# Mutations in a minibinder against a Cohnella nucleotidyltransferase domain-containing protein

The binder covers a mostly helical surface of a nucleotidyltransferase domain-containing protein from Cohnella, where hydrophobic side chains lie among polar and charged ones. All structures and changes in binding described here come from computation rather than experiment.

Target sequence: MGTQVDFLVERCKAFAVILFGSAVKGQLRVDSDVDIAFLAHGQMSAYDRFMEAQRLSDLLKRDADLIDFSETSTVMQAQIVTTGKLLYDSEPSNRQKAFMVALKSYALLNEERAEIVKAFEKGPGG

Starting binder, 83 residues: QERREEMQERRQEMIERLAEEFEGFDGEEPFNTFLSIAKNLKGQIGQAELFRHPLRLLGASEEVVDFFAELVVNPDIDIDLLQ

This is the structural model for those sequences.
Amino acid sequence: MGTQVDFLVERCKAFAVILFGSAVKGQLRVDSDVDIAFLAHGQMSAYDRFMEAQRLSDLLKRDADLIDFSETSTVMQAQIVTTGKLLYDSEPSNRQKAFMVALKSYALLNEERAEIVKAFEKGPGG
Amino acid sequence: QERREEMQERRQEMIERLAEEFEGFDGEEPFNTFLSIAKNLKGQIGQAELFRHPLRLLGASEEVVDFFAELVVNPDIDIDLLQ
Repeated sequence: MGTQVDFLVERCKAFAVILFGSAVKGQLRVDSDVDIAFLAHGQMSAYDRFMEAQRLSDLLKRDADLIDFSETSTVMQAQIVTTGKLLYDSEPSNRQKAFMVALKSYALLNEERAEIVKAFEKGPGG
Repeated sequence: QERREEMQERRQEMIERLAEEFEGFDGEEPFNTFLSIAKNLKGQIGQAELFRHPLRLLGASEEVVDFFAELVVNPDIDIDLLQ
């Protein structure tokens, strides 16, 4: 919690930090990657985020992937919200809103896919 | 028919609860979102407990968490009657 959260708050201006992937499942090995998502109000270029991920990796002495929650895919956002562990949250209302929007978008996408599948089942197929 | 009316009352009560708990949402949006997810998980053993985690992470009260987790595990509840 402390070191990686402090880094993200200072360097990325994160108001929320979420751990996800293998680290959450208790499968973290000495050489395992660490998947970390953050929420911040501003935007960080892909290059700057890559550089900060390298600095974080040096700090943690393992490879770290750094995900800007607002700029990743709907599927990834849903995975972070449904499987992640919240490490830091200084703006609960803003975090809650971002997470709800992500889940709504994901639920709507799944409903659209179901309707498309039903249409194909009734078509000429065979 | 009487069961449909009962489920619609439960739906309305939960929508009002969600409107109180999630500022900026009208209650129906989070209700439909959570219902859609519960429907995807229905009948999958162990998934009710895994669904509690994201609901708590979103800031839902235990009453809300229990309501939607029950939808996943309770075969006597017809989720379609809550739509």

The site comprises the target helix spanning R95 to E111 and the neighbouring stretch from V81 to L86. Binder residues are those numbered 60 or below in this text, and all higher numbers belong to the target. Each design is built on, and compared with, the baseline, meaning the best sequence up to that point.

## E29R

E29, in binder helix 2, rests against target K104 and forms a salt bridge with it. Replacing it with arginine is predicted to impair binding severely. No reliable complex emerges, probably because two positive charges now face each other. The starting sequence remains the baseline.

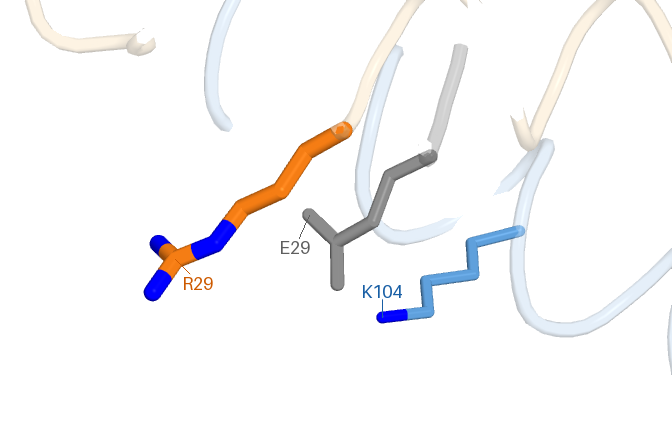
E29R beside target K104, with the old side chain in gray, the new one in orange and target residues in blue. Only one of the repeated predictions is pictured each time, with dashes for its possible hydrogen bonds; the text follows the consensus of the predictions, so the two can differ.

## G59D

G59, in the loop after binder helix 3, only grazes target Q96. With aspartate here, computed binding goes up. D59 forms a salt bridge with R95 and a hydrogen bond with Q96, so its carboxylate likely engages polar groups that glycine leaves unused. G59D enters the baseline.

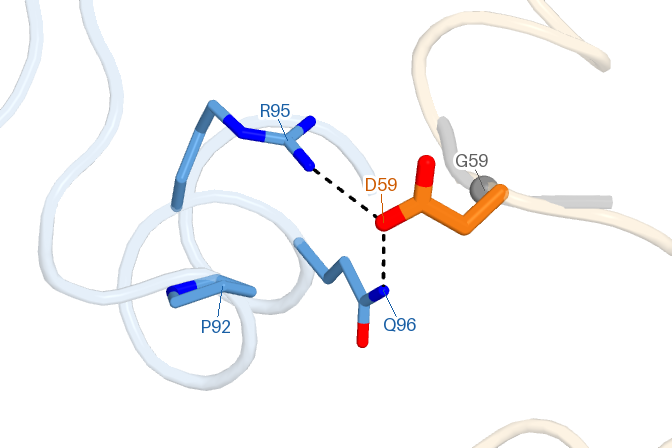
G59D with target P92, R95 and Q96.

## F22K/P30S/L57F

Binder F22, in a loop, and P30, in helix 2, both touch target M100. L57, in helix 3, contacts V81 and F99 and hydrogen-bonds to R95 through its backbone. The combination is predicted to be highly deleterious and yields no trustworthy pose. Polar groups near M100 or a rigid ring at 57 could be responsible, but their effects cannot be separated. None is kept.

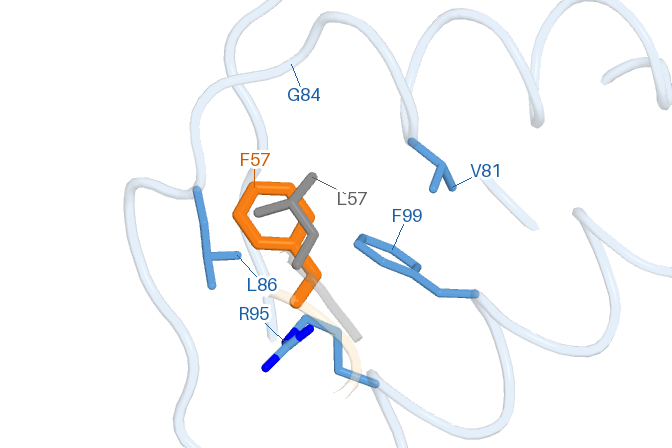
L57F with target V81, L86, R95 and F99.

## A60F

A60, a binder loop residue, has no stable contact with the target. Phenylalanine here is predicted to be beneficial and is carried forward. F60 makes no stable contact either. Elsewhere, binder F25, G27 and E28 gain contacts while F22, L57 and L58 lose some, which does not clearly explain the improvement.

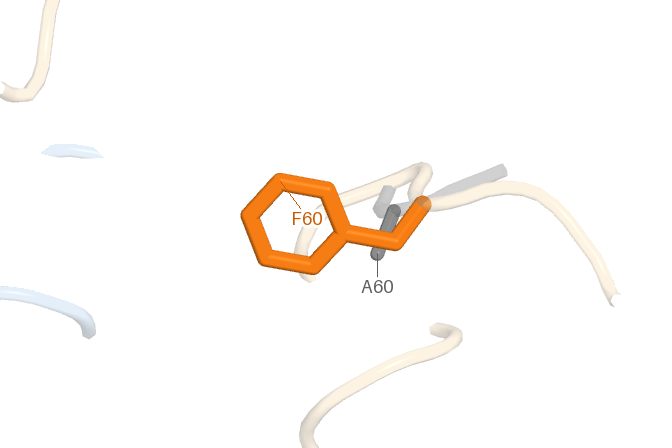
A60F, with no target residue near enough to be shown.

## L41R/H53R/L57M

L41, in binder helix 2, has no persistent target contact. H53, in helix 3, lies against target T82 and T83 and hydrogen-bonds to the G84 backbone, while L57 touches L86, F99 and R95. Computed binding goes down sharply, and the binder cannot be placed reliably. Either arginine might disturb close packing, though no single mutation can be blamed from this design. The baseline stands.

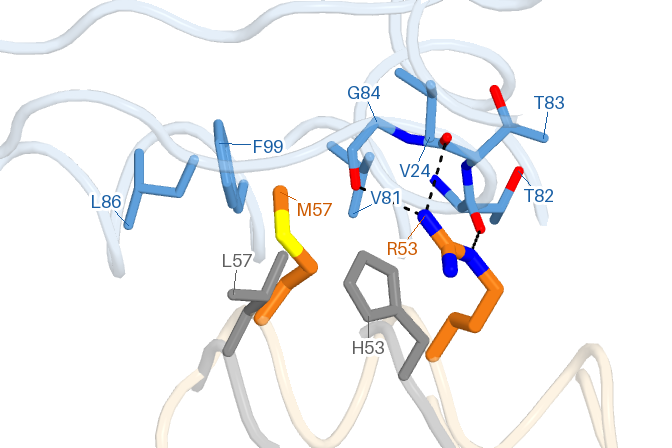
L57M and H53R with target V81, T82, T83, G84, L86 and F99.

## L41R

Here only L41, which makes no lasting target contact, is changed. The arginine is predicted to be very damaging, again without a credible complex, and is discarded. It could alone account for the previous result. Lost contacts offer no explanation, but the leucine may support the binder's own hydrophobic packing.

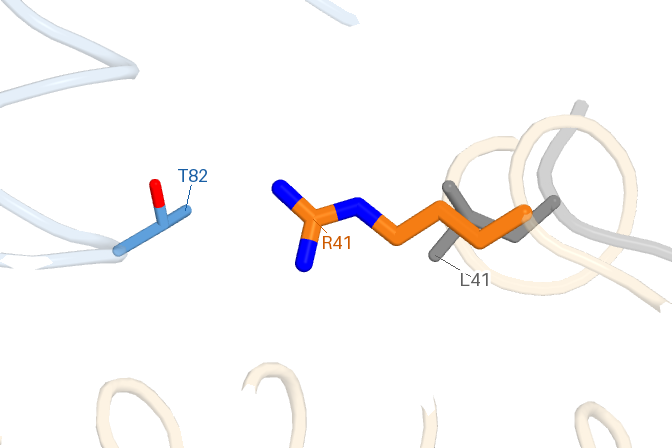
L41R near target T82.

## F34L/L41R

F34, in binder helix 2, sits against target M100, and its mutation is paired with the change at L41. Computed binding falls far below the baseline, so neither is kept. L34 scarcely reaches M100, and R41 only brushes T82. The shorter side chain may weaken packing, but L41R is sufficient for a large predicted loss.

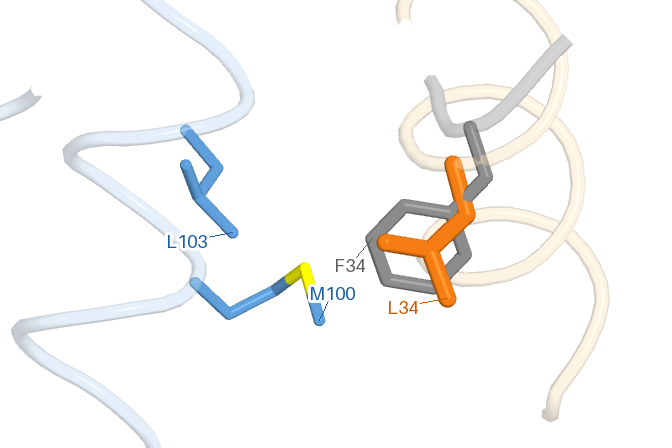
F34L with target M100 and L103.

## F22L/P30V/L57M

In the current baseline, binder F22 has no stable target contact, P30 touches M100, and L57 meets L86 and F99 with its backbone bonded to R95. These mutations are together predicted to improve binding, and all are adopted. L22 reaches Q96 and M100, while V30 and M57 keep their predecessors' contacts. Binder F34 also gains L103, and L58 regains F99. A better hydrophobic fit is plausible, although the credit cannot be divided.

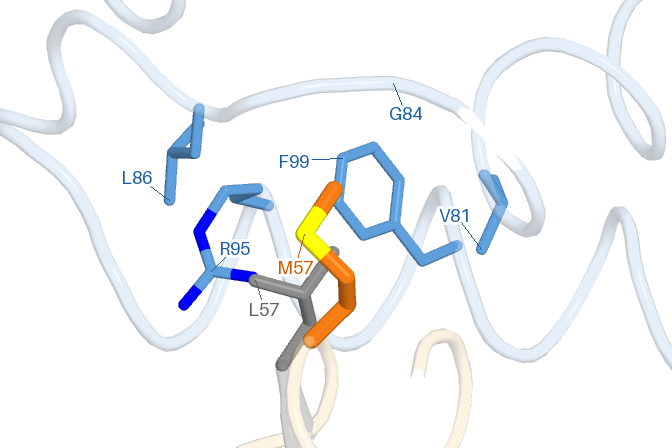
L57M with target V81, L86, R95 and F99.

## E29T/L50Y

Binder E29 pairs with target K104, and L50, in helix 3, just brushes T82. The double mutation is predicted to be neutral, and the baseline is unchanged. T29 still rests on K104 without a salt bridge, and Y50 stays peripheral. Unless the tyrosine compensates, the bridge seems dispensable, suggesting that E29R suffers mainly from its positive charge.

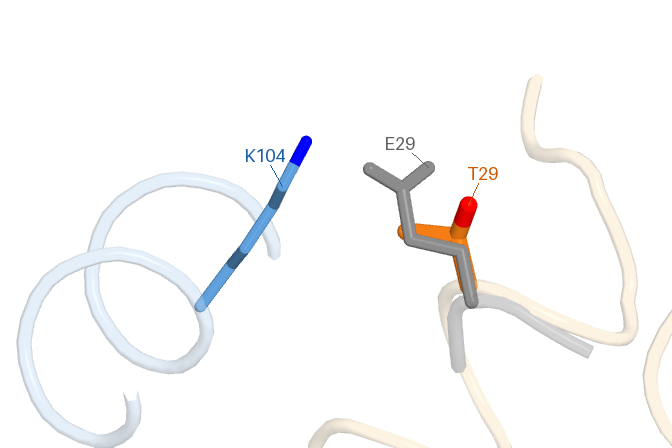
E29T beside target K104.

## T33V/M57G

T33, in binder helix 2, contacts target M100 and K104, while M57 covers L86 and F99 and bonds to R95. The pair is predicted to be strongly deleterious and is dropped. V33 adds a contact with L103, but G57 retains only the backbone hydrogen bond. Lost hydrophobic packing at 57 is the likelier cause, and glycine may also loosen the helix.

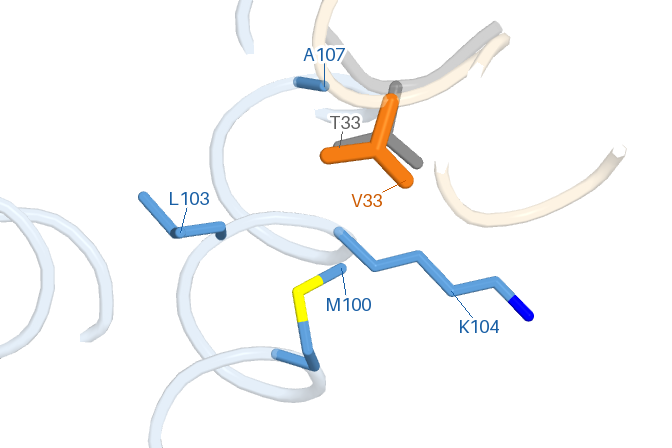
T33V with target M100, L103, K104 and A107.

## S36N/P54M

S36, in binder helix 2, hydrogen-bonds to target E111, and P54, in helix 3, touches T82. Changing both is predicted to be advantageous, giving a new baseline. N36 keeps the bond to E111 and adds contact with A107, while M54 spans T82 and L103. Both longer side chains appear to cover more of the target, and either may supply the gain.

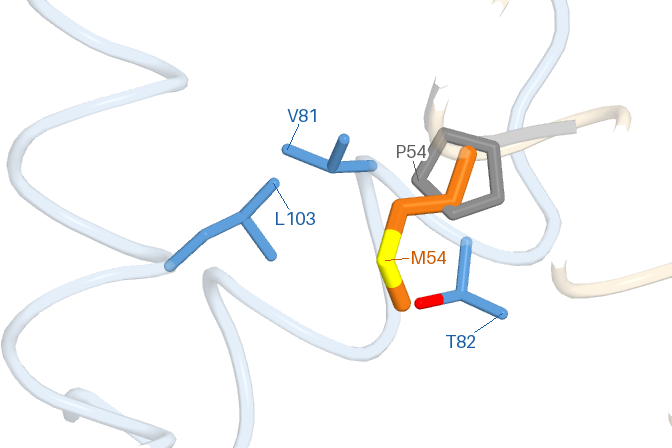
P54M with target V81, T82 and L103.

## F25L

The ring of F25, in a binder loop, lies across target K97, M100 and V101. With leucine alone substituted, computed binding goes down steeply and no dependable pose is found. Hydrophobicity is apparently not enough, and the patch probably needs the broad aromatic face. F25 is retained.

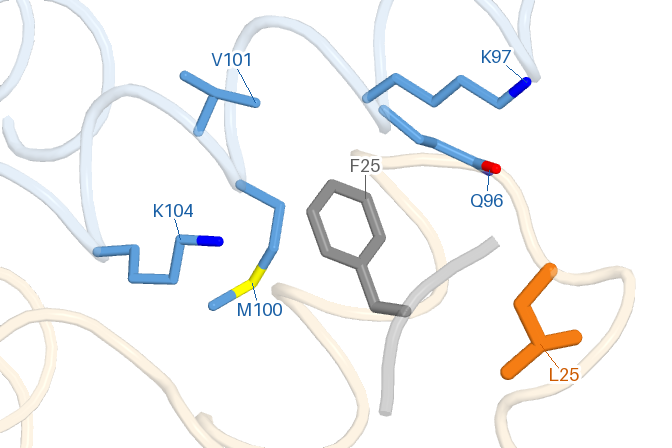
F25L laid onto the baseline pose, with target K97, M100 and V101.

## N36S/H53N/D59G

Binder N36 contacts target A107 and E111, H53 engages T82, T83 and G84, and D59 pairs with R95 and Q96. This set is predicted to impair binding greatly and is not adopted. S36 bonds to R113 instead, N53 bonds only to the T82 backbone, and G59 hardly touches its partners. Any of these altered polar interactions may contribute.

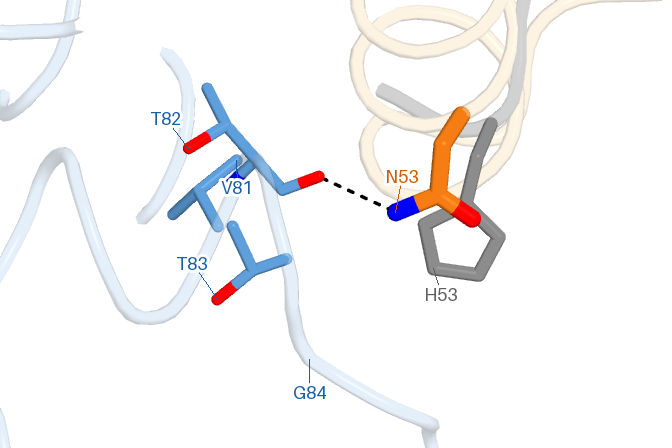
H53N with target V81, T82, T83 and G84.

## F25L/F34L/L58M

Binder F25 covers target K97, M100 and V101, and F34 touches M100 and L103. L58, in helix 3, meets Q96, F99 and M100. The triple mutation is predicted to be severely damaging, gives no reliable complex and is set aside. Since F25L does this alone, little can be inferred about the other two.

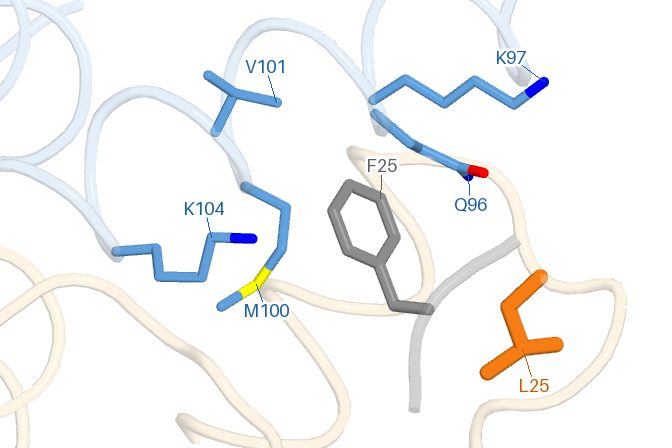
F25L from this design laid onto the baseline pose, with target K97, M100 and V101.

## M57L/D59G

Binder M57 contacts target V81, L86, F99 and R95, while D59 bonds to R95 and Q96. Reverting both makes computed binding go down substantially, so the baseline holds. L57 preserves the methionine's contacts, whereas G59 loses the salt bridge and hydrogen bond. This points to position 59 as the likelier cause.

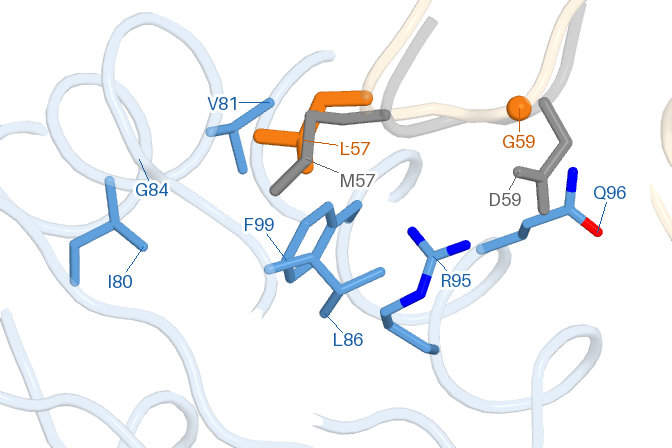
M57L and D59G with target V81, L86, R95, Q96 and F99.

## F25M/F34L

Binder F25 and F34 both rest on target M100, with F25 also reaching K97 and V101, and F34 reaching L103. Replacing both rings is predicted to be highly deleterious, and no convincing pose remains. Flexible methionine may be a poor substitute for the ring at 25, but F34L could share the blame. Both phenylalanines stay.

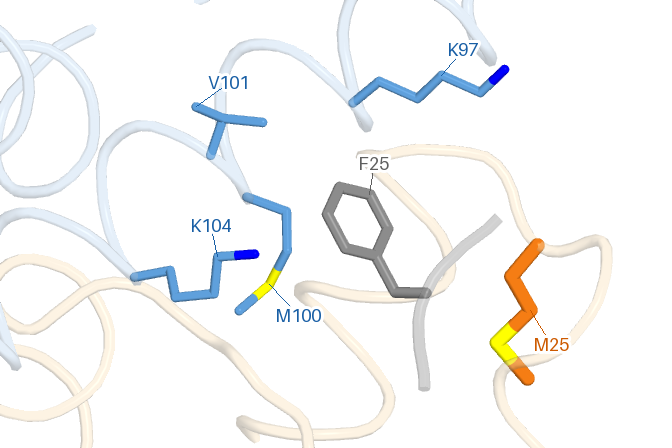
F25M laid onto the baseline pose, with target K97, M100, V101 and K104.

## D59G

Binder D59, the partner of target R95 and Q96, is now reverted alone. Computed binding goes down by a wide margin. G59 only skims Q96, and neighbouring L58 loses its contact with that residue. The aspartate, which is kept, thus appears to anchor this edge of the interface, and its removal could explain both earlier designs containing D59G.

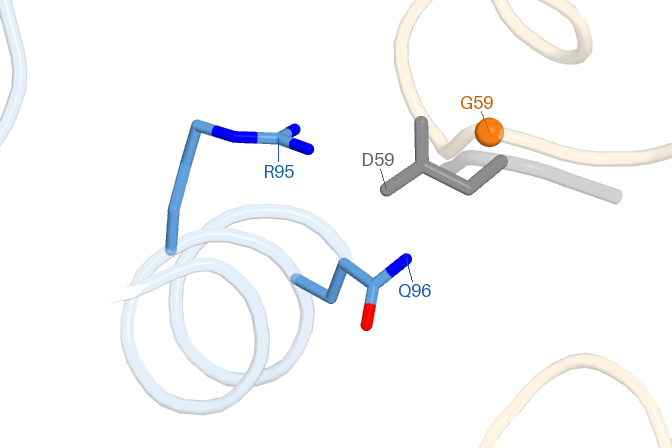
D59G with target R95 and Q96.

## E29D/L50K/H53D

Binder E29 forms a salt bridge with target K104, L50 grazes T82 and T83, and H53 engages T82, T83 and G84. The combination is predicted to impair binding heavily and is not kept. D29 preserves the bridge and K50 remains marginal, but D53 has no stable target contact. Loss of the histidine's packing and hydrogen bond is the most plausible cause, though it is not isolated.

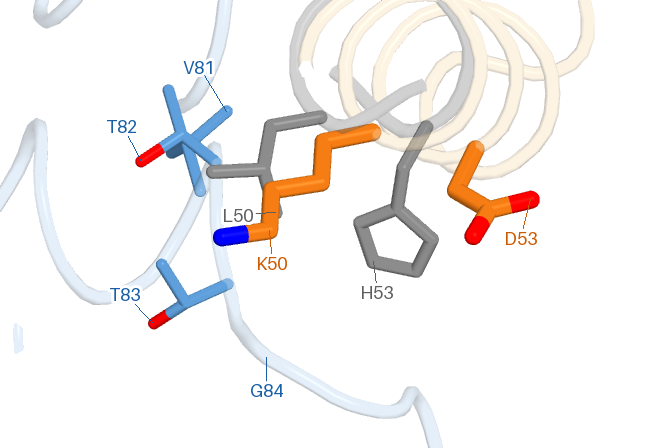
H53D and L50K with target V81, T82, T83 and G84.

## Final design and interface preferences

The best design carries F22L/P30V/S36N/P54M/L57M/G59D/A60F. Its predicted binding is far better than that of the starting sequence, and its interface is modelled with confidence.

Final sequence: QERREEMQERRQEMIERLAEELEGFDGEEVFNTFLNIAKNLKGQIGQAELFRHMLRMLDFSEEVVDFFAELVVNPDIDIDLLQ

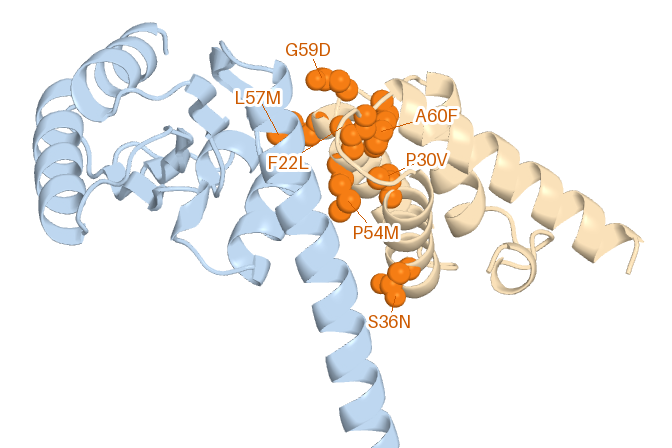
The final complex, with the target in pale blue, the binder in pale orange and side chains that differ from the start as orange spheres.

The predictions favor a hydrophobic centre in which binder L22, F25, V30, T33, F34 and L58 surround target M100, M54 reaches L103, and methionine or leucine at 57 covers V81, L86 and F99. Around it, they favor aspartate at 59 for R95 and Q96, histidine at 53 for T82 to G84, and a hydrogen-bond donor such as asparagine at 36 for E111. Support is firmest for F25 and D59, each tested alone, whereas preferences at 22, 30, 34, 36, 53, 54 and 57 rest on combined mutations. F60 is favored and L41 is best retained, although neither makes stable target contact.

The predictions argue against arginine at 29, opposite K104, and at 41. They also disfavor leucine at 25, glycine at 59 and, less certainly, glycine at 57.